# Designing a minibinder for a bacterial zinc finger CGNR domain-containing protein

Target sequence: MCCSLSNATHQKGDSEVPPGAQRWTFHLSGGRLCLDLANTVSWRRSAEPIERLRDYGDVLEWARQALVITPREARTLARAAARHPRQATAVLGRVRIFREAIYRVFAALARGQSPSPADFALLDAEFRGALRHLGLVRGPEGFAVTWTARADALTRPLWPVVRSVAELLTSGELGRLRTCPSANCGWIFLDTTRNGTRRWCDMRVCGNRAKARRYQVRHRRSSS

Starting binder: MLERLERAFERFNARMYVIFYKYWALAEEYGDDAYYDIAERVVRFYERVLRLYRRLRYRLRRRA

Co-folded model of the target and the binder:
């Protein structure tokens, strides 16, 4: 009995990273949660875009960094995914399909174009599905809407994203949607500056690339 | 030709969504990993076609 006790000194949650391990740090620079999900493919306009959601664990890490789920919820979902690995892989595929529909719809809207009917229908279907997990609760300060589904529902990270899609579409803010003009990028962001002056998805990334490219062009022209 | 490519992909896209959600719904209804496996295979096929579509679209945009 006494020899079966586990060592509890390392019971800190998923905020603890093993030595030598690194996790991708998401930029989360879209200005809305659904755009942050859309921006989980790097260099979208290049010949070889980079997928940042490689497995279900990456979905949980994105959701944790984006404050969609708590560290405790992330641990619960990680354990559920380990028990149901085929379902977890299917959820990953659903997340990637949903993400691509978000990207195409809002990229079209950023260009003042009508979105694909199939992509919009997918977003509507995901919205209707997520609403089944909302519930009304009564708390000390009145009634609230909250997510009431089981803590181990593997689709949990999607539900706030689906809400974000609907909120952005109905917000009156679509005129502030931009795609990053940097070569090969294509990330989407909502320009919330007062003067509409944000040009880059992230100055530390694409803004700096534009500066470096202008320097090279000037020096190539002057040396010819 | 870019417009025709984009319309062809739109029709493919719509068809793949129907197939994916059909097997997703069966997997959820029966709790059956075989249906989750089929749904995942549909996504992998879709993603291969999507990658090819993006490469072709990228090349056509550069030539225009």
């Amino acid at each position: 009995m006494c020899c079966s006790l586990s060592n509890a000194t390392h019971q800190k949650g998923d905020s603890e990273v093993p030595p030598g391990a690194q996790r991708w740090t998401f930029h989360l620079s879209g200005g809305r949660l659904c755009l942050d999900l859309a921006n989980t493919v790097s260099w979208r306009r290049s010949a070889e875009p980079i997928e940042r959601l490689r497995d279900y664990g990456d979905v949980l890490e994105w959701a944790r960094q984006a404050l969609v789920i708590t560290p405790r919820e992330a641990r619960t979902l990680a354990r559920a995914a380990a028990r149901h690995p085929r379902q977890a892989t299917a959820v990953l595929g659903r997340v990637r399909i949903f993400r691509e529909a978000i990207y195409r719809v809002f990229a079209a809207l950023a260009r003042g174009q009508s979105p694909s009917p199939a992509d919009f229908a997918l977003l509507d279907a995901e919205f209707r599905g997520a609403l089944r997990h909302l519930g009304l609760v009564r708390g000390p300060e009145g009634f609230a809407v909250t997510w009431t589904a089981r803590a181990d529902a593997l689709t949990r990270p999607l539900w706030p994203v689906v809400r974000s899609v609907a909120e952005l579409l109905t917000s009156g803010e679509l005129g502030r949607l931009r795609t990053c003009p940097s070569a090969n990028c294509g990330w989407i962001f909502l320009d919330t500056t007062r003067n509409g002056t944000r040009r880059w998805c992230d100055m530390r990334v694409c803004g700096n690339r534009a500066k470096a490219r202008r320097y090279q062009v000037r020096h190539r022209r002057s040396s010819s | 030709m870019l417009e025709r490519l984009e319309r062809a992909f739109e029709r493919f896209n719509a068809r793949m969504y129907v197939i994916f959600y059909k097997y997703w719904a069966l997997a959820e209804e029966y709790g059956d990993d075989a249906y989750y496996d089929i749904a995942e295979r549909v996504v992998r096929f879709y993603e291969r076609v999507l990658r090819l579509y993006r490469r072709l679209r990228y090349r056509l945009r550069r030539r225009a």

All structures and outcomes here are computed rather than measured, with each substitution judged by how a model rates the predicted interface.

## 1. What does A14I + Y17N do?

It underperforms the starting baseline badly in silico, with no reliable binding mode. Binder A14 only grazes target A118, while Y17 lies against target I97, A118 and L122 and hydrogen-bonds to R104 and D119. Isoleucine may crowd the site, or asparagine may suit it poorly.

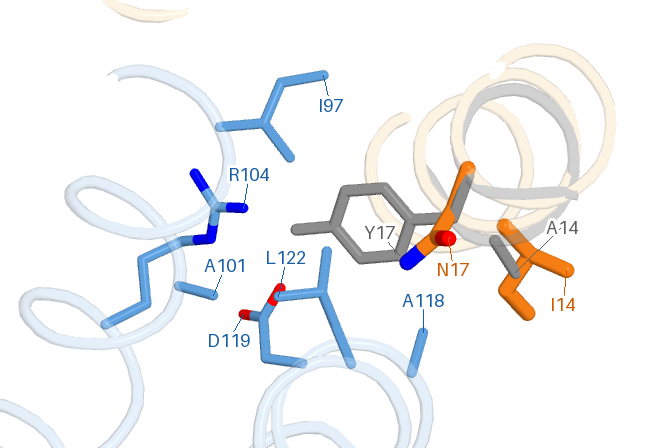
Y17N and A14I overlaid on the earlier pose near target I97, R104 and D119, with old side chains gray, new ones orange and target residues blue. The close-ups each come from a single predicted structure, whose polar contacts are dashed; the text follows the consensus of the predictions, so the two can differ.

## 2. How does D33I + E47Q fare?

The predicted loss is large, and the model cannot place the binder with confidence. In the baseline, binder D33 rests against target R86, and binder E47 forms a salt bridge with target R96. Removing two negative charges beside arginines may be the cost.

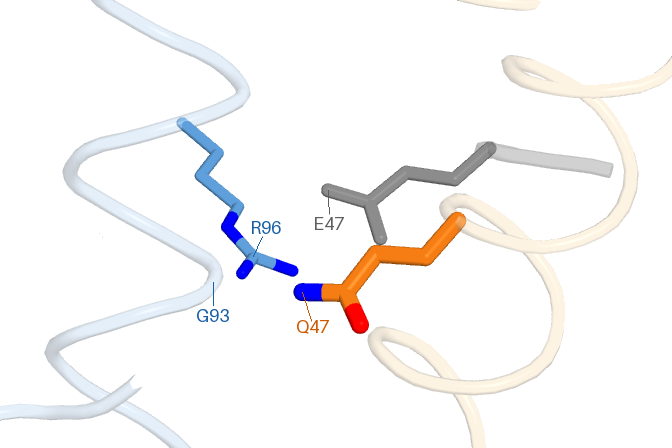
E47Q beside target G93 and R96.

## 3. What follows from E47D + R54I?

This pair is expected to reduce affinity sharply, and its placement is uncertain. Aspartate keeps binder position 47 negative but may fall short of target R96. Isoleucine removes binder R54's repulsion with target R44, but also its salt bridge to target E100.

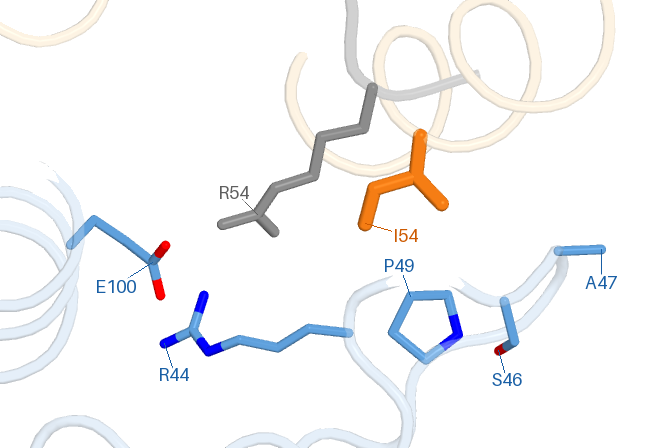
R54I near target R44, S46, P49 and E100.

## 4. What is the effect of N13F + V43L?

A large predicted loss follows, with no dependable pose. Phenylalanine cannot make binder N13's hydrogen bonds to target R104 and D119. Binder V43 sits against target G93, where the lack of a side chain lets helices approach closely, so leucine may be too long.

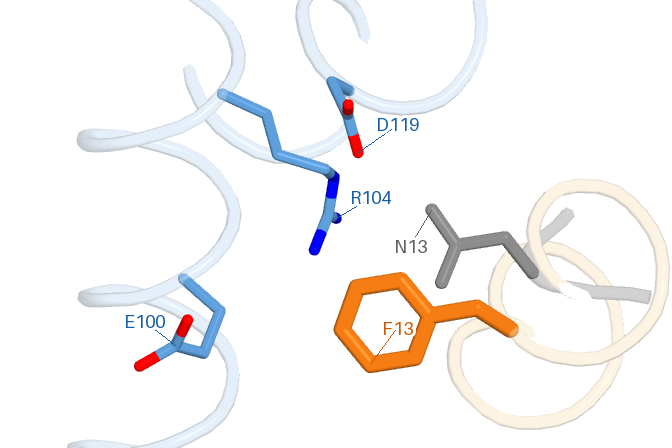
N13F near target E100, R104 and D119.

## 5. How does Y21H + E47Q + Y58K compare?

It falls far below the baseline in silico and finds no convincing fit. Binder Y21 contacts target R94 and L122 and hydrogen-bonds to E126, while binder Y58 lies along target R45 and S46. Both tyrosines go together with the salt bridge to target R96, so the cause cannot be singled out.

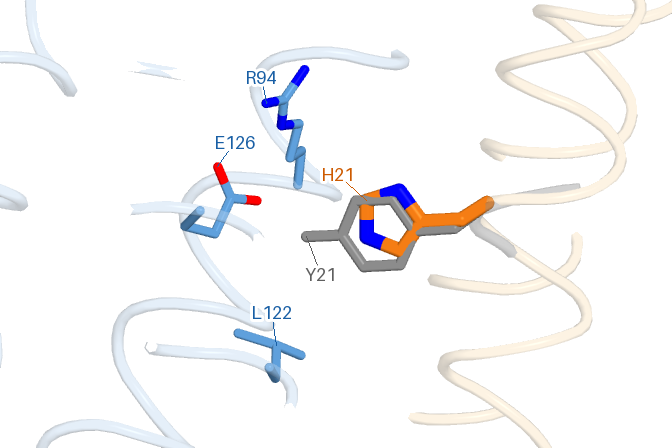
Y21H overlaid on the earlier pose near target R94, L122 and E126.

## 6. What happens with W24F + R54H?

The pair brings a large predicted gain and becomes the baseline. Binder F24 keeps tryptophan's contacts with target A90, V91 and R94, giving up T155. Binder H54 trades the salt bridge to target E100 for contact with target P49 and a hydrogen bond to the S46 backbone, and it escapes repulsion from R44.

Binder N13 loses its hydrogen bond to target R104, but a smaller ring at 24, a better loop fit at 54, or both may outweigh that.

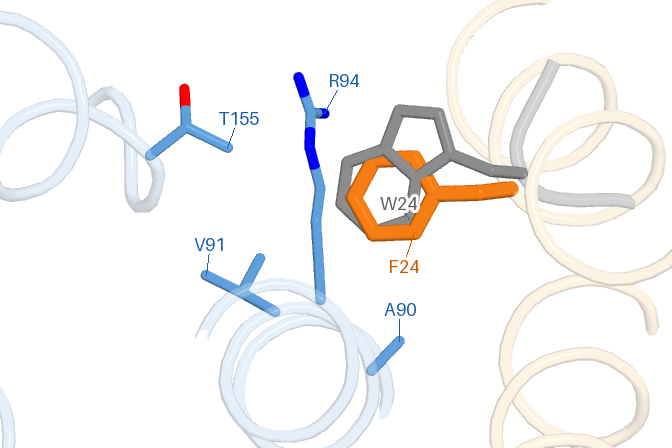
W24F among target A90, V91, R94 and T155.

## 7. What does Y21R + E28N + V43Y do?

It is expected to reduce affinity greatly, and no trustworthy pose emerges. Arginine at binder position 21 would put a positive charge beside target R94, and shortening binder E28 risks its hydrogen bond to target Q87. Tyrosine at 43, like leucine earlier, may crowd target G93.

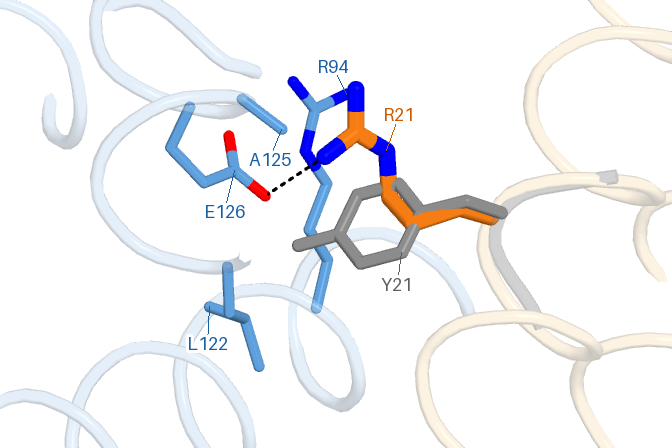
Y21R near target R94, L122, A125 and E126.

## 8. How does F20L + F24V + Y36R fare?

The variant underperforms heavily in silico, leaving its position on the target unresolved. Three binder rings disappear: F20 from target R94 and I97, F24 from A90, V91 and R94, and Y36 from R86, Q87 and A90. The smaller aliphatic residues probably cover less surface, and the new arginine may repel target R86.

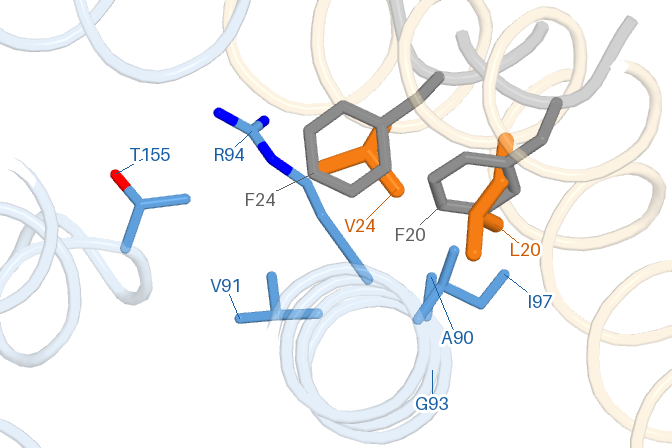
F20L and F24V near target A90, V91, R94 and I97.

## 9. What follows from Y17V + F20L + Y46W?

The result is a large predicted loss. Binder V17 retains only target L122, L20 just brushes target I97, and W46 still meets I97 but lacks tyrosine's hydrogen bond to target R104.

Elsewhere, binder Y21 loses target R94, F24 loses V91, and E28 swaps its bond to Q87 for a salt bridge with R94. The packing appears to loosen beyond the substituted sites.

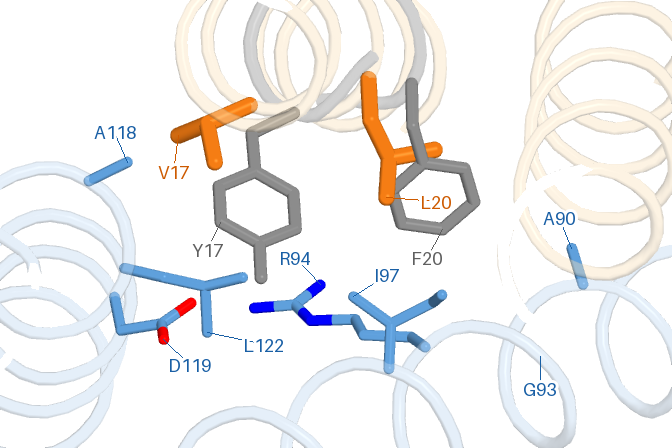
Y17V and F20L near target R94, I97 and L122.

## 10. What is the effect of N13Y + R61Q?

Predicted affinity is essentially unchanged, so the baseline stays. Binder N13 only skims target R104 and D119, whereas Y13 lies against both and hydrogen-bonds to them and to S116. Neither residue at binder position 61 holds a steady contact, and binder H54 loses its bond to the target S46 backbone. Extra contacts need not improve a design.

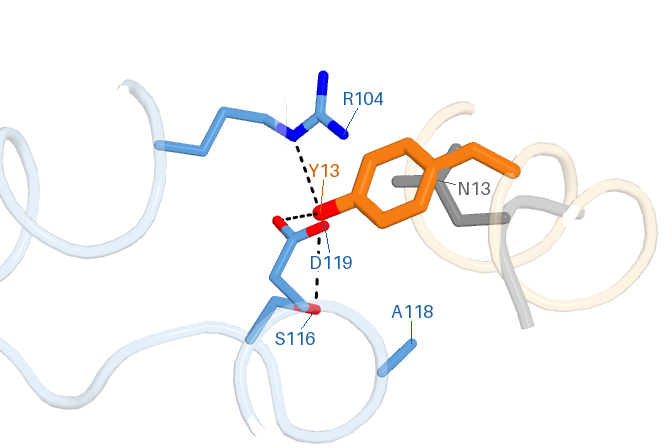
N13Y near target R104, S116 and D119.

## 11. How does F24Q + Y58D compare?

The model predicts a steep loss and cannot settle on a binding mode. Polar glutamine seems a poor replacement for binder F24 against nonpolar target A90 and V91. Aspartate removes the binder Y58 ring from target R45, S46 and A47. Either could be responsible.

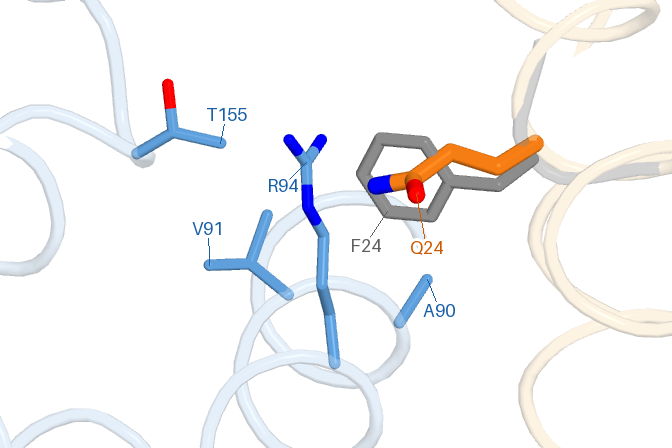
F24Q overlaid on the earlier pose near target A90, V91, R94 and T155.

## 12. What happens with E10L + E47F?

This pair outperforms the baseline in silico and replaces it. Binder L10 still touches target S116, without glutamate's hydrogen bonds to S116 and the A118 backbone. Binder F47 exchanges the salt bridge with target R96 for packing across R96, I97 and E100. The bridge is therefore dispensable here, perhaps because a ring can cover nonpolar surface that aspartate and glutamine cannot.

Binder N13 regains its bond to target R104, Y17 settles against D119 and L50 meets E100, although H54 loses its backbone bond to S46.

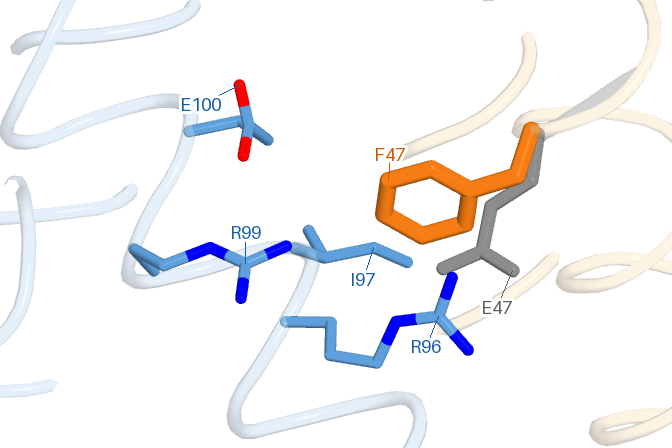
E47F near target R96, I97 and E100.

## 13. What does F9N + Y36Q + L50K do?

A marked drop in affinity is expected. Binder position 9 loses its faint contact with target R104. Binder Q36 only grazes target R86 and Q87, lacking tyrosine's contact with A90 and hydrogen bond to Q87. Binder K50 gives up leucine's packing against target E100 and brings positive charge near R104.

Binder N13 also loses both hydrogen bonds and Y21 loses target R94, which E28's new salt bridge to R94 apparently cannot offset.

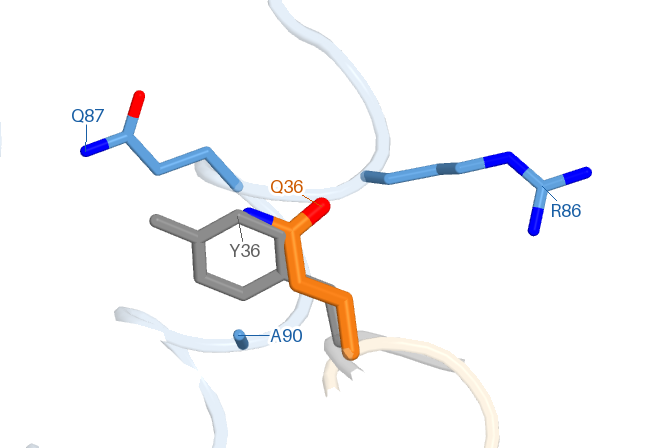
Y36Q near target R86, Q87 and A90.

## 14. How does Y17S + E40T + V43S fare?

The trio is expected to enhance affinity and becomes the baseline. Binder S17 gives up tyrosine's hydrogen bonds and only brushes target I97 and L122. Binder T40 keeps target T89 and adds a hydrogen bond to the A90 backbone. Binder S43 stays against target G93, which F20 now reaches too.

Smaller side chains may let the helices sit closer, though no single substitution can be credited. Y17 proves replaceable in this setting, and the contacts do not explain why serine is tolerated when the asparagine and valine variants fare poorly.

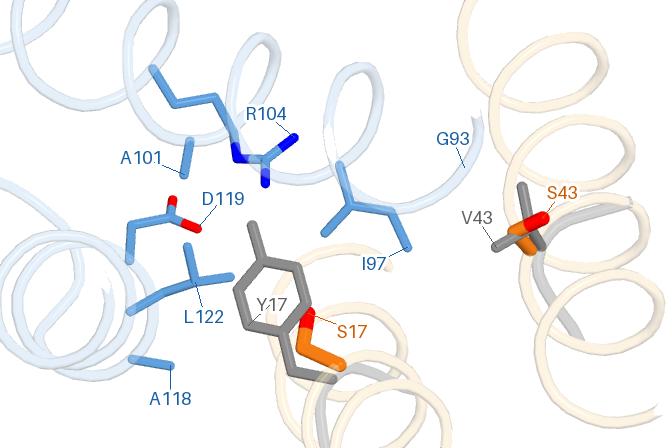
Y17S and V43S near target G93, I97 and L122.

## 15. What follows from F9V + F20W + D37L?

It underperforms in silico, and the baseline stands. Binder V9 makes no lasting contact, W20 keeps target R94 and I97 but loses G93, and L37 touches target R86 without aspartate's salt bridge. Binder N13 trades its hydrogen bonds for simple contact with target R104, and Y21 loses R94. The larger ring or the missing charge may unsettle the fit.

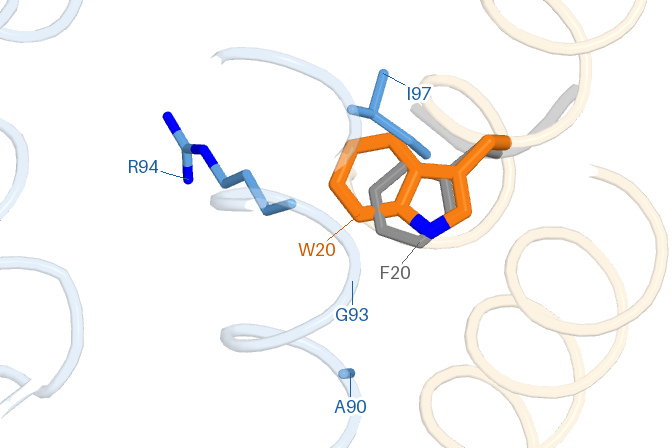
F20W near target A90, G93, R94 and I97.

## The resulting design

The best design comes from round 14 and carries E10L + Y17S + W24F + E40T + V43S + E47F + R54H. It far outperforms the start in silico, and its interface is predicted with confidence.

Final binder: MLERLERAFLRFNARMSVIFYKYFALAEEYGDDAYYDIATRVSRFYFRVLRLYHRLRYRLRRRA

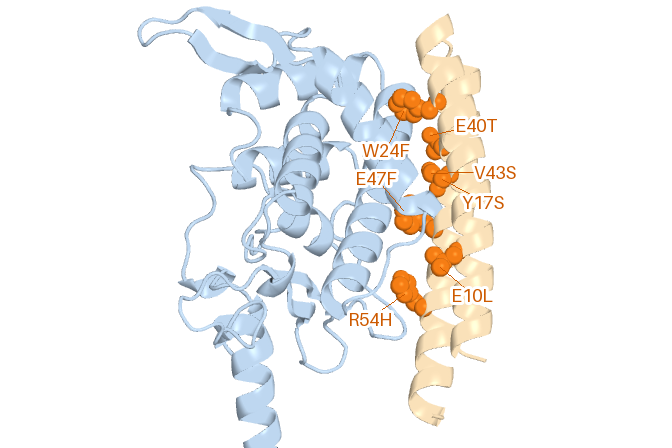
The final complex, with the target pale blue, the binder pale orange and side chains that differ from the start as orange spheres.

## What does this target want from a binder?

Because substitutions come in groups, each preference is an inference. The predictions favor aromatic residues along the target helix from R86 to R104: binder F20, F24, Y36, Y46 and F47. Binder Y21 extends this surface to target L122 and E126. Small side chains, T40 and S43, suit the close approach to target T89, A90 and G93, and binder L50 rests against target E100.

Polar contacts surround this core. Binder N13 bonds to target R104 and D119, E28 to Q87, and D37 to R86. Along the target loop from R44 to P49, binder H54 and Y58 provide packing, R55 pairs with target E48, and R57 and R61 bond to the backbone.

The predictions argue against bulk at binder position 43, anything but phenylalanine among the residues tried at 20, and nonaromatic residues at 24, 36 or 58. They also disfavor replacing Y21 and adding positive charge beside target R86, R94 or R104. Close fit appears to matter more than keeping every hydrogen bond or salt bridge.